# A helical minibinder against the Clostridium regulator Xre

## The starting design and how it sits

The target is Xre, a helix-turn-helix transcriptional regulator from Clostridium.

Target sequence: MLGDKVKTLRKQMKITQQKLAKTIGLSQSTIGMIEGNKQGASNDTLVKLANALNTTVDYLLSDDMEEIAADDKNAALKTRIDTNYESQLDDDIRKIERARKKMDPKNKEKMMNILKSAFDEYFDD

The starting binder, 65 residues long: SLSPEEEREKRREIRKQERLLNRLKRLIAQAEAMDIDEDVKQALVNLLKRRADAVIDIIDALDAL

Backbone model:
Amino acid sequence: MLGDKVKTLRKQMKITQQKLAKTIGLSQSTIGMIEGNKQGASNDTLVKLANALNTTVDYLLSDDMEEIAADDKNAALKTRIDTNYESQLDDDIRKIERARKKMDPKNKEKMMNILKSAFDEYFDD
Amino acid sequence: SLSPEEEREKRREIRKQERLLNRLKRLIAQAEAMDIDEDVKQALVNLLKRRADAVIDIIDALDAL
């Protein structure tokens, strides 16, 4: 079900319901109702959830029980893939944060404008 | 099957995602053109490409509805 997948992905990213809600412009209580399967999500909300959780709408809407199955082999493989992806993402973020601290003002402003345009369009002004 | 209202919402969301994808492509080109350390440039480009790949997956999923 949609709510189970949202909750699982949010916990894998180690973020709170409140942080997820802030990211996509919803209330914490709305995220709680979606995760509890008490409320559906519009297509706009599904898109925002997929973006925030680094996943696809297809995965969120899938009724395939393989993602929920207690098969230790499949769960172990999925966990290993997710860990590698997060580690590579963390390395790139750390390089950017270190560079930002020592970057000249013109390049710093340009880089930050690029990042704001790429990641904040749906969530912040 | 989707209702007429849901179909219009789907198309609207696809268009939003397509505009975002086009913007990400331009941002990648801007990042590649920056006069900064190549390791930093590649990290920036990698983040933007991951975002674009996620957007493509979303468009494909919406098209399948």
């Amino acid at each position: 079900m949609l709510g189970d997948k949202v909750k699982t992905l949010r916990k894998q990213m180690k973020i709170t319901q409140q942080k997820l809600a802030k990211t996509i412009g919803l209330s914490q209580s709305t995220i709680g109702m979606i995760e509890g399967n008490k409320q559906g999500a519009s297509n706009d909300t599904l898109v925002k959830l997929a973006n925030a959780l680094n996943t696809t709408v297809d995965y969120l809407l899938s009724d395939d029980m393989e993602e929920i199955a207690a098969d230790d082999k499949n769960a172990a493989l999925k966990t290993r893939i997710d860990t590698n992806y997060e580690s590579q993402l963390d390395d790139d973020i750390r390089k950017i944060e270190r560079a930002r601290k020592k970057m000249d003002p013109k390049n710093k402003e340009k880089m930050m404008n690029i990042l704001k345009s790429a990641f904040d369009e749906y969530f912040d002004d | 099957s989707l209702s007429p209202e849901e179909e219009r919402e789907k198309r609207r969301e696809i268009r939003k995602q397509e505009r975002l994808l086009n913007r990400l492509k331009r941002l990648i080109a801007q990042a590649e053109a920056m006069d900064i350390d190549e390791d930093v440039k590649q990290a920036l480009v990698n983040l933007l490409k991951r975002r674009a790949d996620a957007v493509i997956d979303i468009i494909d999923a919406l098209d399948a509805l």

Nothing here is measured in a lab: the structures are computed, and each effect is judged from a modelled interface.

The binder lays two helices and their connecting loop against the target's C-terminal helices. From its first helix, Leu24 and Leu27 cover the target's Ile114, Ser117 and Ala118, while Met34, Asp35 and Ile36 in the loop gather around target Asn107. From the second helix, Val40, Ala43, Leu44, Leu47 and Leu48 meet a largely nonpolar target surface that includes Ile96, Ala99, Met111, Ile114 and Leu115. Binder Arg50 forms a salt bridge with target Asp92, and binder Arg51 hydrogen-bonds to the backbone of target Ala118.

Each candidate is made from, and compared with, the best design so far, called the parent sequence.

## The face against the target's C-terminal helices

With Leu48→Thr, the binder is predicted to hold the target much as the parent sequence does. Leucine rests against target Ile114, whereas the shorter threonine only grazes Ile114 and Ala118. The pose shifts, bringing binder Leu44 onto Ile114 and binder Lys25 onto target Lys14, which may offset the loss. The parent sequence stays.

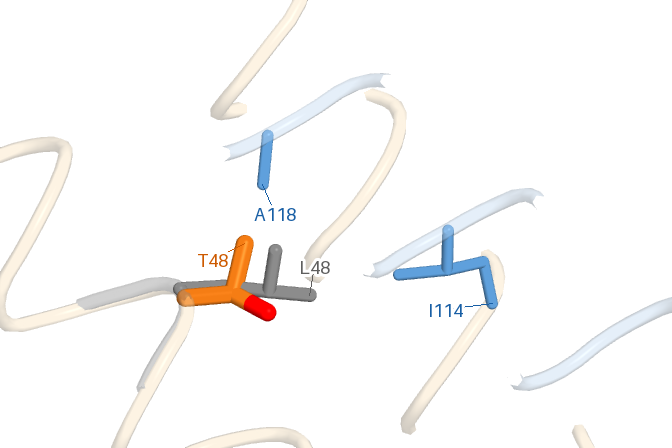
Leu48→Thr near target Ile114 and Ala118, with the old binder laid onto the new pose; close-ups show the old side chain in gray, the new in orange and target residues in blue. Throughout, dashed lines are the polar contacts of just the one model drawn; the discussion ignores those that don't recur across predictions.

After Lys10→Met/Arg23→Gln/Ala43→Val, the model shows a loss in affinity. Binder position 10 has no steady contact either way, and position 23 only brushes target Ser117. Ala43 sits against target Asp92, Lys95 and Ile96; valine loses Lys95, and the pose moves. A branched side chain may fit poorly here, though its effect cannot be separated from the other two.

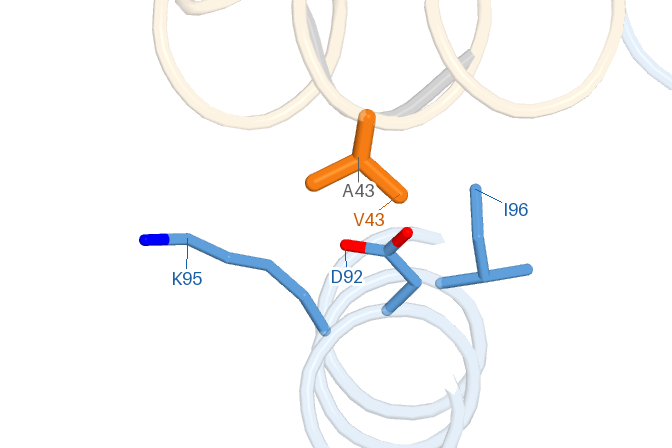
Ala43→Val with target Asp92, Lys95 and Ile96, the old binder overlaid on the new pose.

Once Leu27→Asn/Gln30→Glu/Leu47→Ile is made, the expected grip is about as tight as before. Asn27 gives up target Ala118 but keeps Ile114 and hydrogen-bonds to Ser117, and Glu30 settles more fully against Ile114. Ile47 trades target Ile96 for Asp92, Ile93 and Phe119. These exchanges may balance out, and none is kept.

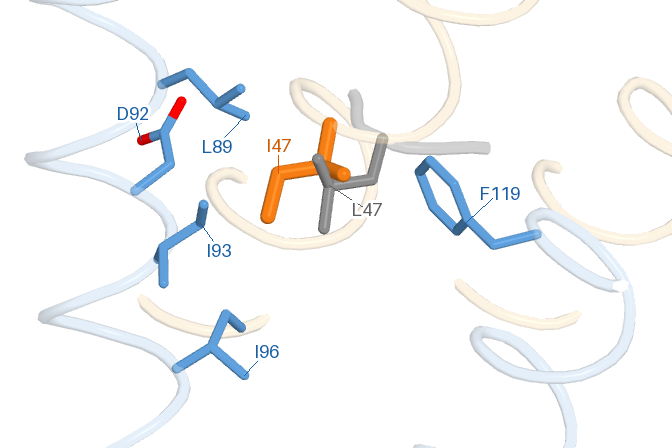
Leu47→Ile among target Leu89, Asp92, Ile93, Ile96 and Phe119.

With Arg51→Phe, binding holds steady in the model. The ring cannot make arginine's hydrogen bond to the backbone of target Ala118, but it lies against Ala118 and Phe119. In the shifted pose, binder Lys25 and Lys49 also reach target Lys14. That hydrogen bond appears replaceable, but the substitution is not adopted.

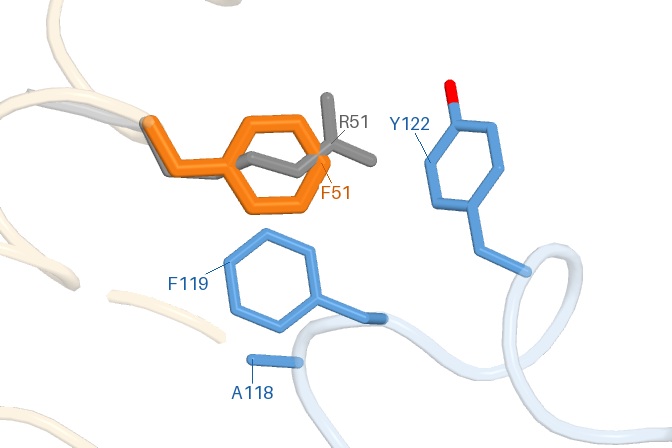
Arg51→Phe beside target Ala118, Phe119 and Tyr122, the old binder overlaid on the new pose.

Leu48→Phe comes out behind the parent sequence in predicted binding. The ring extends the contact from target Ile114 to Leu115 and Ala118, yet the pose shifts and binder Met34 leaves target Asn107. Phenylalanine may be too bulky to fit without displacing its neighbours. Touching more of the target does not by itself improve a design.

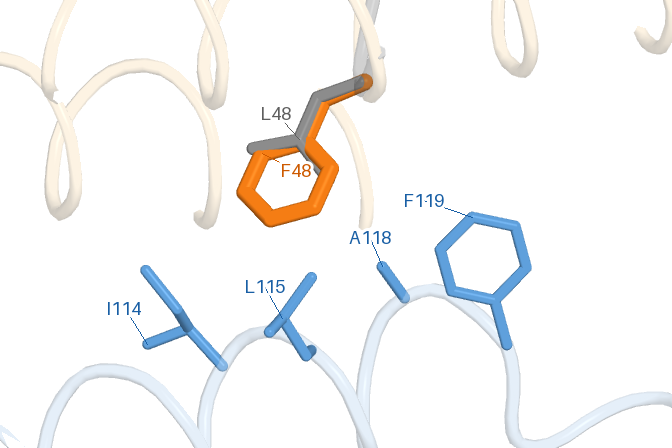
Leu48→Phe against target Ile114, Leu115, Ala118 and Phe119, the old binder overlaid on the new pose.

## Positions 51 and 52 on the second helix

With Ala52→Leu, the binder is predicted to bind more tightly. Alanine has no steady target contact, while leucine reaches Lys14 in the target's N-terminal region, plausibly against the nonpolar stem of that lysine. As the pose shifts, binder Asp53 gains a backbone hydrogen bond to target Lys11, and binder Lys25 engages Lys14. The Lys25 contact also appears in candidates that bring no gain, so leucine's own packing is the likelier explanation. This becomes the parent sequence.

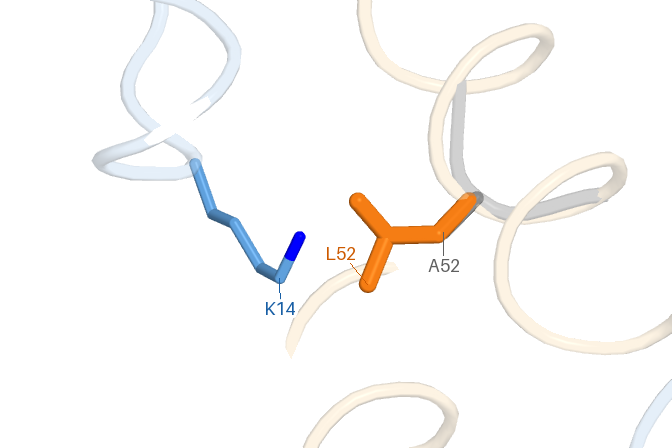
Ala52→Leu next to target Lys14, the old binder overlaid on the new pose.

After Arg51→Lys, computed affinity is on a par with the new parent sequence. Arginine here touches target Phe119, bonds to the Ala118 backbone and forms a salt bridge with Glu121. Lysine keeps the packing and the salt bridge but drops the hydrogen bond, and binder Asp53 loses its bond to target Lys11. Either long cationic side chain seems to serve, and the parent sequence is unchanged.

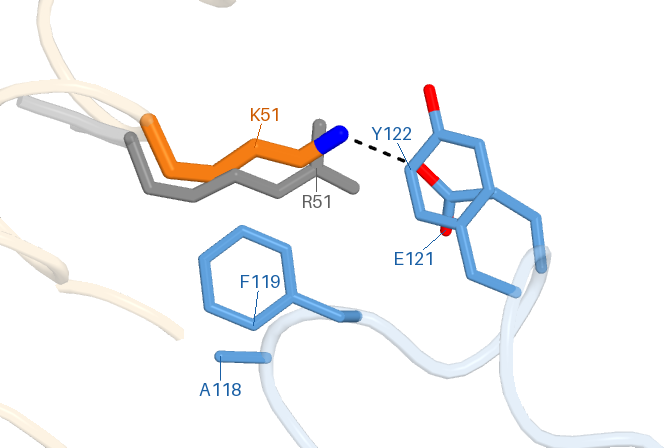
Arg51→Lys with target Ala118, Phe119, Glu121 and Tyr122.

## The polar contacts at positions 50, 57 and 60

Once Gln17→Met/Leu27→His/Asp60→Glu is made, the modelled grip loosens. Binder position 17 stays clear of the target, and His27 gives up target Ala118 while hydrogen-bonding to Ser117. Asp60 has a salt bridge with target Arg10 and a hydrogen bond to the backbone of target Gln17; glutamate keeps neither, despite its matching charge. Binder Lys25 and Leu52 also leave target Lys14. Side-chain length may matter at position 60, although this candidate does not isolate it.

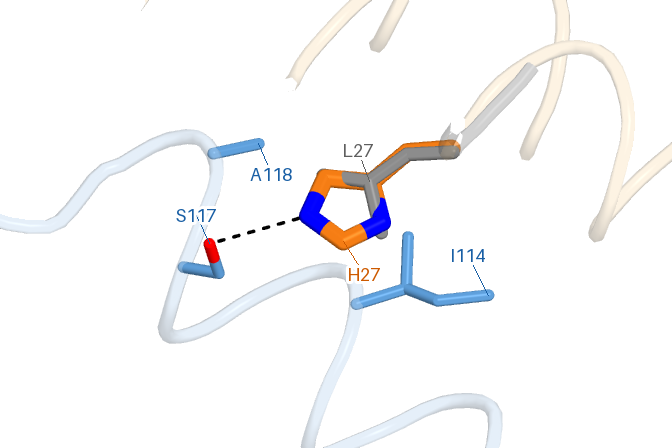
Leu27→His by target Ile114, Ser117 and Ala118, the old binder overlaid on the new pose.

With Glu9→Arg/Leu52→Ala/Asp60→Met, binding drops in the model. Binder position 9 makes no steady contact before or after. Restoring Ala52 removes its contact with target Lys14, and uncharged Met60 loses aspartate's links to target Arg10 and Gln17. Undoing the earlier gain could be explanation enough, so methionine's share is uncertain.

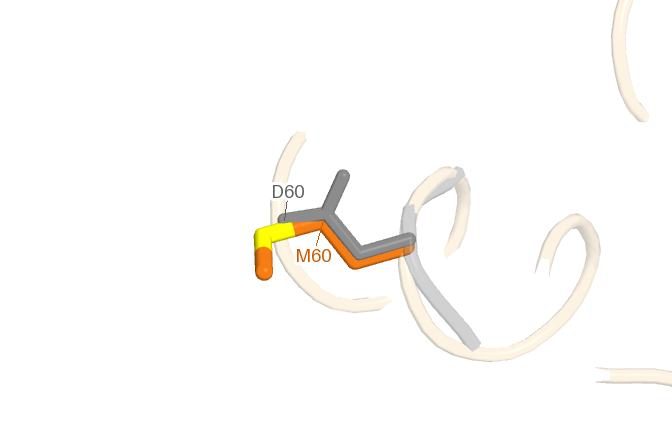
Asp60→Met, the old binder overlaid on the new pose, with no target residue near enough to draw.

Asp39→Glu/Arg50→Tyr/Asp57→Thr is predicted to fall behind the parent sequence. The longer Glu39 gains a salt bridge with target Lys95. However, Tyr50 keeps only the contact with target Leu89, losing the salt bridge to Asp92, and Thr57 loses the one to target Lys11. The pose shifts and binder Leu52 leaves target Lys14. The new charge pair apparently cannot make up for these losses.

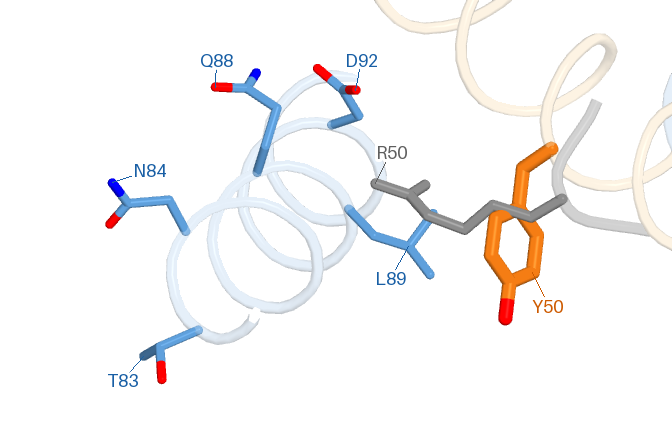
Arg50→Tyr among target Thr83, Asn84, Gln88, Leu89 and Asp92.

With Leu24→Thr/Arg50→Leu/Asp60→Ser, the binder is expected to bind far more loosely. Thr24 no longer reaches target Ala118. Leu50 lies against target Tyr85 and Gln88, with no charge to pair with Asp92, and Ser60 lets go of target Arg10 and Gln17. Weakening several separate sites at once probably accounts for the size of the drop. None of these four candidates is carried forward.

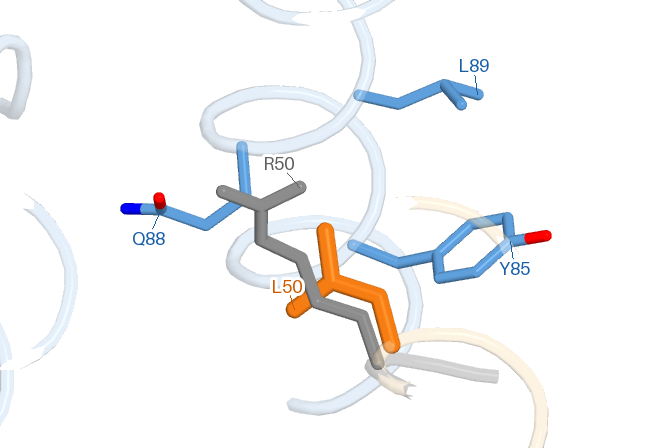
Arg50→Leu near target Tyr85, Gln88 and Leu89, the old binder overlaid on the new pose.

## Along the length of the second helix

After Leu48→His/Arg51→Lys/Ile58→Lys, the model shows a gain in affinity. Where Leu48 meets only target Ile114, histidine touches Ile114, Leu115, Ala118 and Phe119 and hydrogen-bonds to the Ile114 backbone. Lys51 retains arginine's contacts with target Ala118, Phe119 and Glu121, while position 58 has no steady contact either way. Binder Gln30, Met34 and Leu44 also close onto target Ile114.

Since Arg51→Lys alone is neutral, His48 is a plausible source of the gain: its ring is smaller than phenylalanine's and offers a hydrogen bond. It is never tried alone, however, so the credit stays with the set. All three substitutions enter the parent sequence.

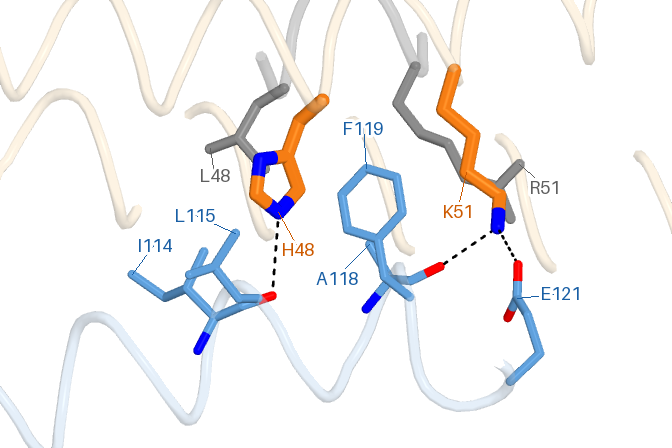
Leu48→His/Arg51→Lys with target Ile114, Leu115, Ala118, Phe119 and Glu121.

Once Val40→Leu/Asp57→Gln/Asp63→Tyr is made, the predicted grip is much looser. Leu40 reaches beyond target Ala99 to Ile96, Met103 and Met111, and Tyr63 adds a hydrogen bond to target Gln18 while keeping Gln28. Against that, Gln57 loses the salt bridge with target Lys11, and binder Asp35 loses its backbone bond to target Asn107. Crowding near the loop and the lost charge pair may both contribute, but the contacts do not clearly explain so large a fall.

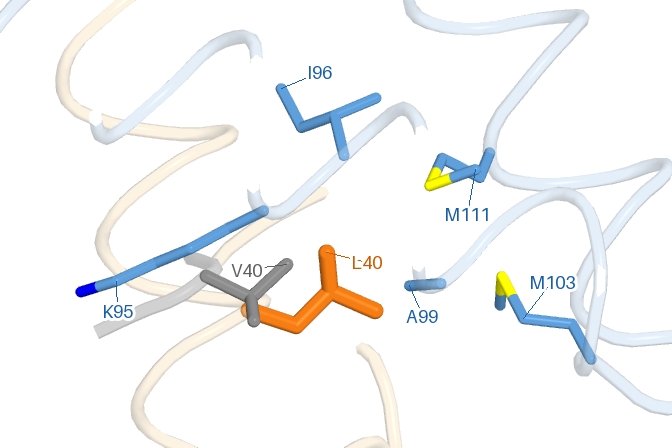
Val40→Leu among target Lys95, Ile96, Ala99, Met103 and Met111.

With Gln30→Ile/Arg50→Phe/Ile56→Ser, binding falls sharply in the model. In the parent sequence, Gln30 rests on target Ile114, Arg50 on Tyr85 and Leu89, and Ile56 on Lys11, Lys14 and Ile15. The candidate cannot be placed reliably, so its new contacts are unknown. Small, polar serine would be a poor replacement for isoleucine's packing, but any of the three could be responsible.

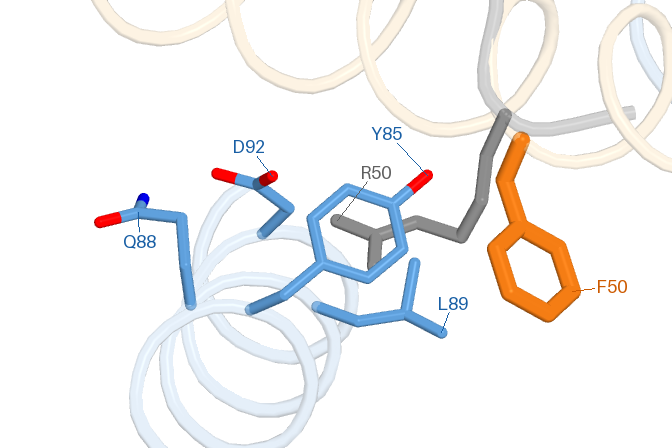
Arg50→Phe with target Tyr85, Gln88, Leu89 and Asp92.

## The edges of the interface

Leu21→Ile comes out behind the parent sequence in computed binding. Leucine only skims target Lys14 and Thr16, and isoleucine skims Thr16 alone. Further off, contacts rearrange: among other changes, binder Asn46 loses its hydrogen bond to target Asp92, and binder Leu47 leaves target Ile93. The local change explains little, though branching nearer the backbone may alter how the helices sit.

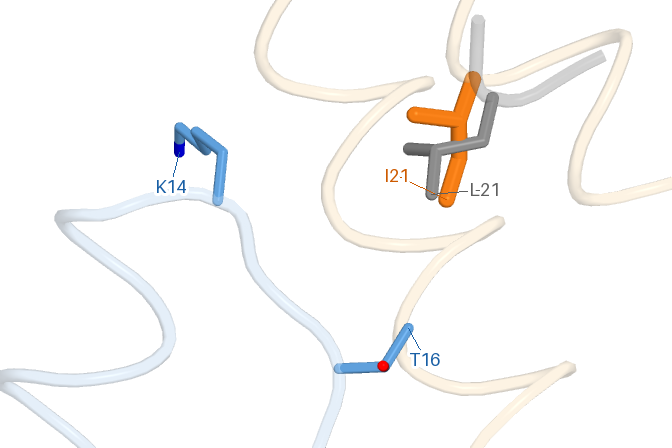
Leu21→Ile beside target Lys14 and Thr16.

With Leu24→Tyr, the binder is predicted to bind more loosely. Leucine by now makes only glancing contact with target Ala118, whereas tyrosine rests on it and hydrogen-bonds to its backbone. Meanwhile binder Leu47 loses target Ile93 and Phe119, and binder His48 loses target Leu115. The large ring seems to buy a contact at the edge at the expense of central packing.

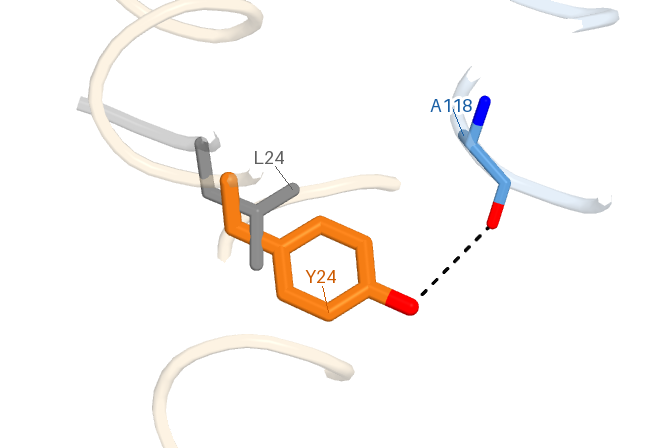
Leu24→Tyr against target Ala118.

After Asn46→Tyr/Lys51→Glu/Ala64→Pro, the model shows a large loss in affinity. In the parent sequence, Asn46 hydrogen-bonds to target Asp92, Lys51 pairs with target Glu121, and Ala64 just brushes target Gln28. No trustworthy pose emerges for the candidate. Glu51 would put like charges together, tyrosine is much bulkier than asparagine, and proline could disturb the helix end, but these possibilities cannot be told apart.

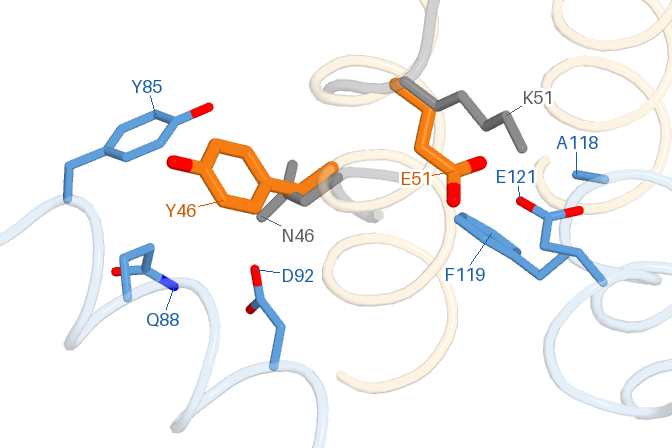
Asn46→Tyr/Lys51→Glu laid onto the parent sequence's pose, with target Tyr85, Gln88, Asp92, Ala118, Phe119 and Glu121.

## The resulting design

The best design carries Leu48→His/Arg51→Lys/Ala52→Leu/Ile58→Lys. It is predicted to bind far better than the starting design, and its interface is modelled with confidence.

Its sequence: SLSPEEEREKRREIRKQERLLNRLKRLIAQAEAMDIDEDVKQALVNLHKRKLDAVIDKIDALDAL

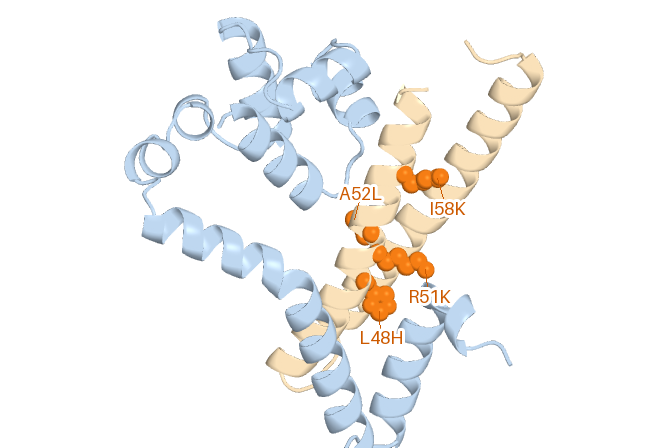
The final complex, with the target in pale blue, the binder in pale orange and the side chains that differ from the start as orange spheres.

## What this target wants from a binder

The predictions favor a binder that spans two target regions. On the C-terminal helices, binder Leu27, Met34, Val40, Ala43, Leu44 and Leu47 supply mostly nonpolar cover around target Ile96, Met111, Ile114 and Phe119. The best design keeps positions 40 and 43 small and has histidine at 48, combining packing with a backbone hydrogen bond. Position 51 accepts arginine or lysine near target Glu121, and phenylalanine is tolerated in the starting design. Binder Asn46 bonds to target Asp92, and Arg50 lies along target Tyr85 and Leu89.

On the N-terminal region, the predictions favor leucine at binder position 52 against target Lys14, the one gain traced to a single substitution. Nearby, binder Ile56 adds packing, while Asp57 and Asp60 pair with target Lys11 and Arg10. Every candidate that replaces binder Arg50, Ile56, Asp57 or Asp60 fares worse, though always alongside other substitutions, so keeping them is prudent rather than proven.

The predictions argue against phenylalanine at 48, tyrosine at 24 and isoleucine at 21 and, less certainly, against an acid at 51. Above all, they disfavor added bulk that wins a local contact while loosening the rest of the interface.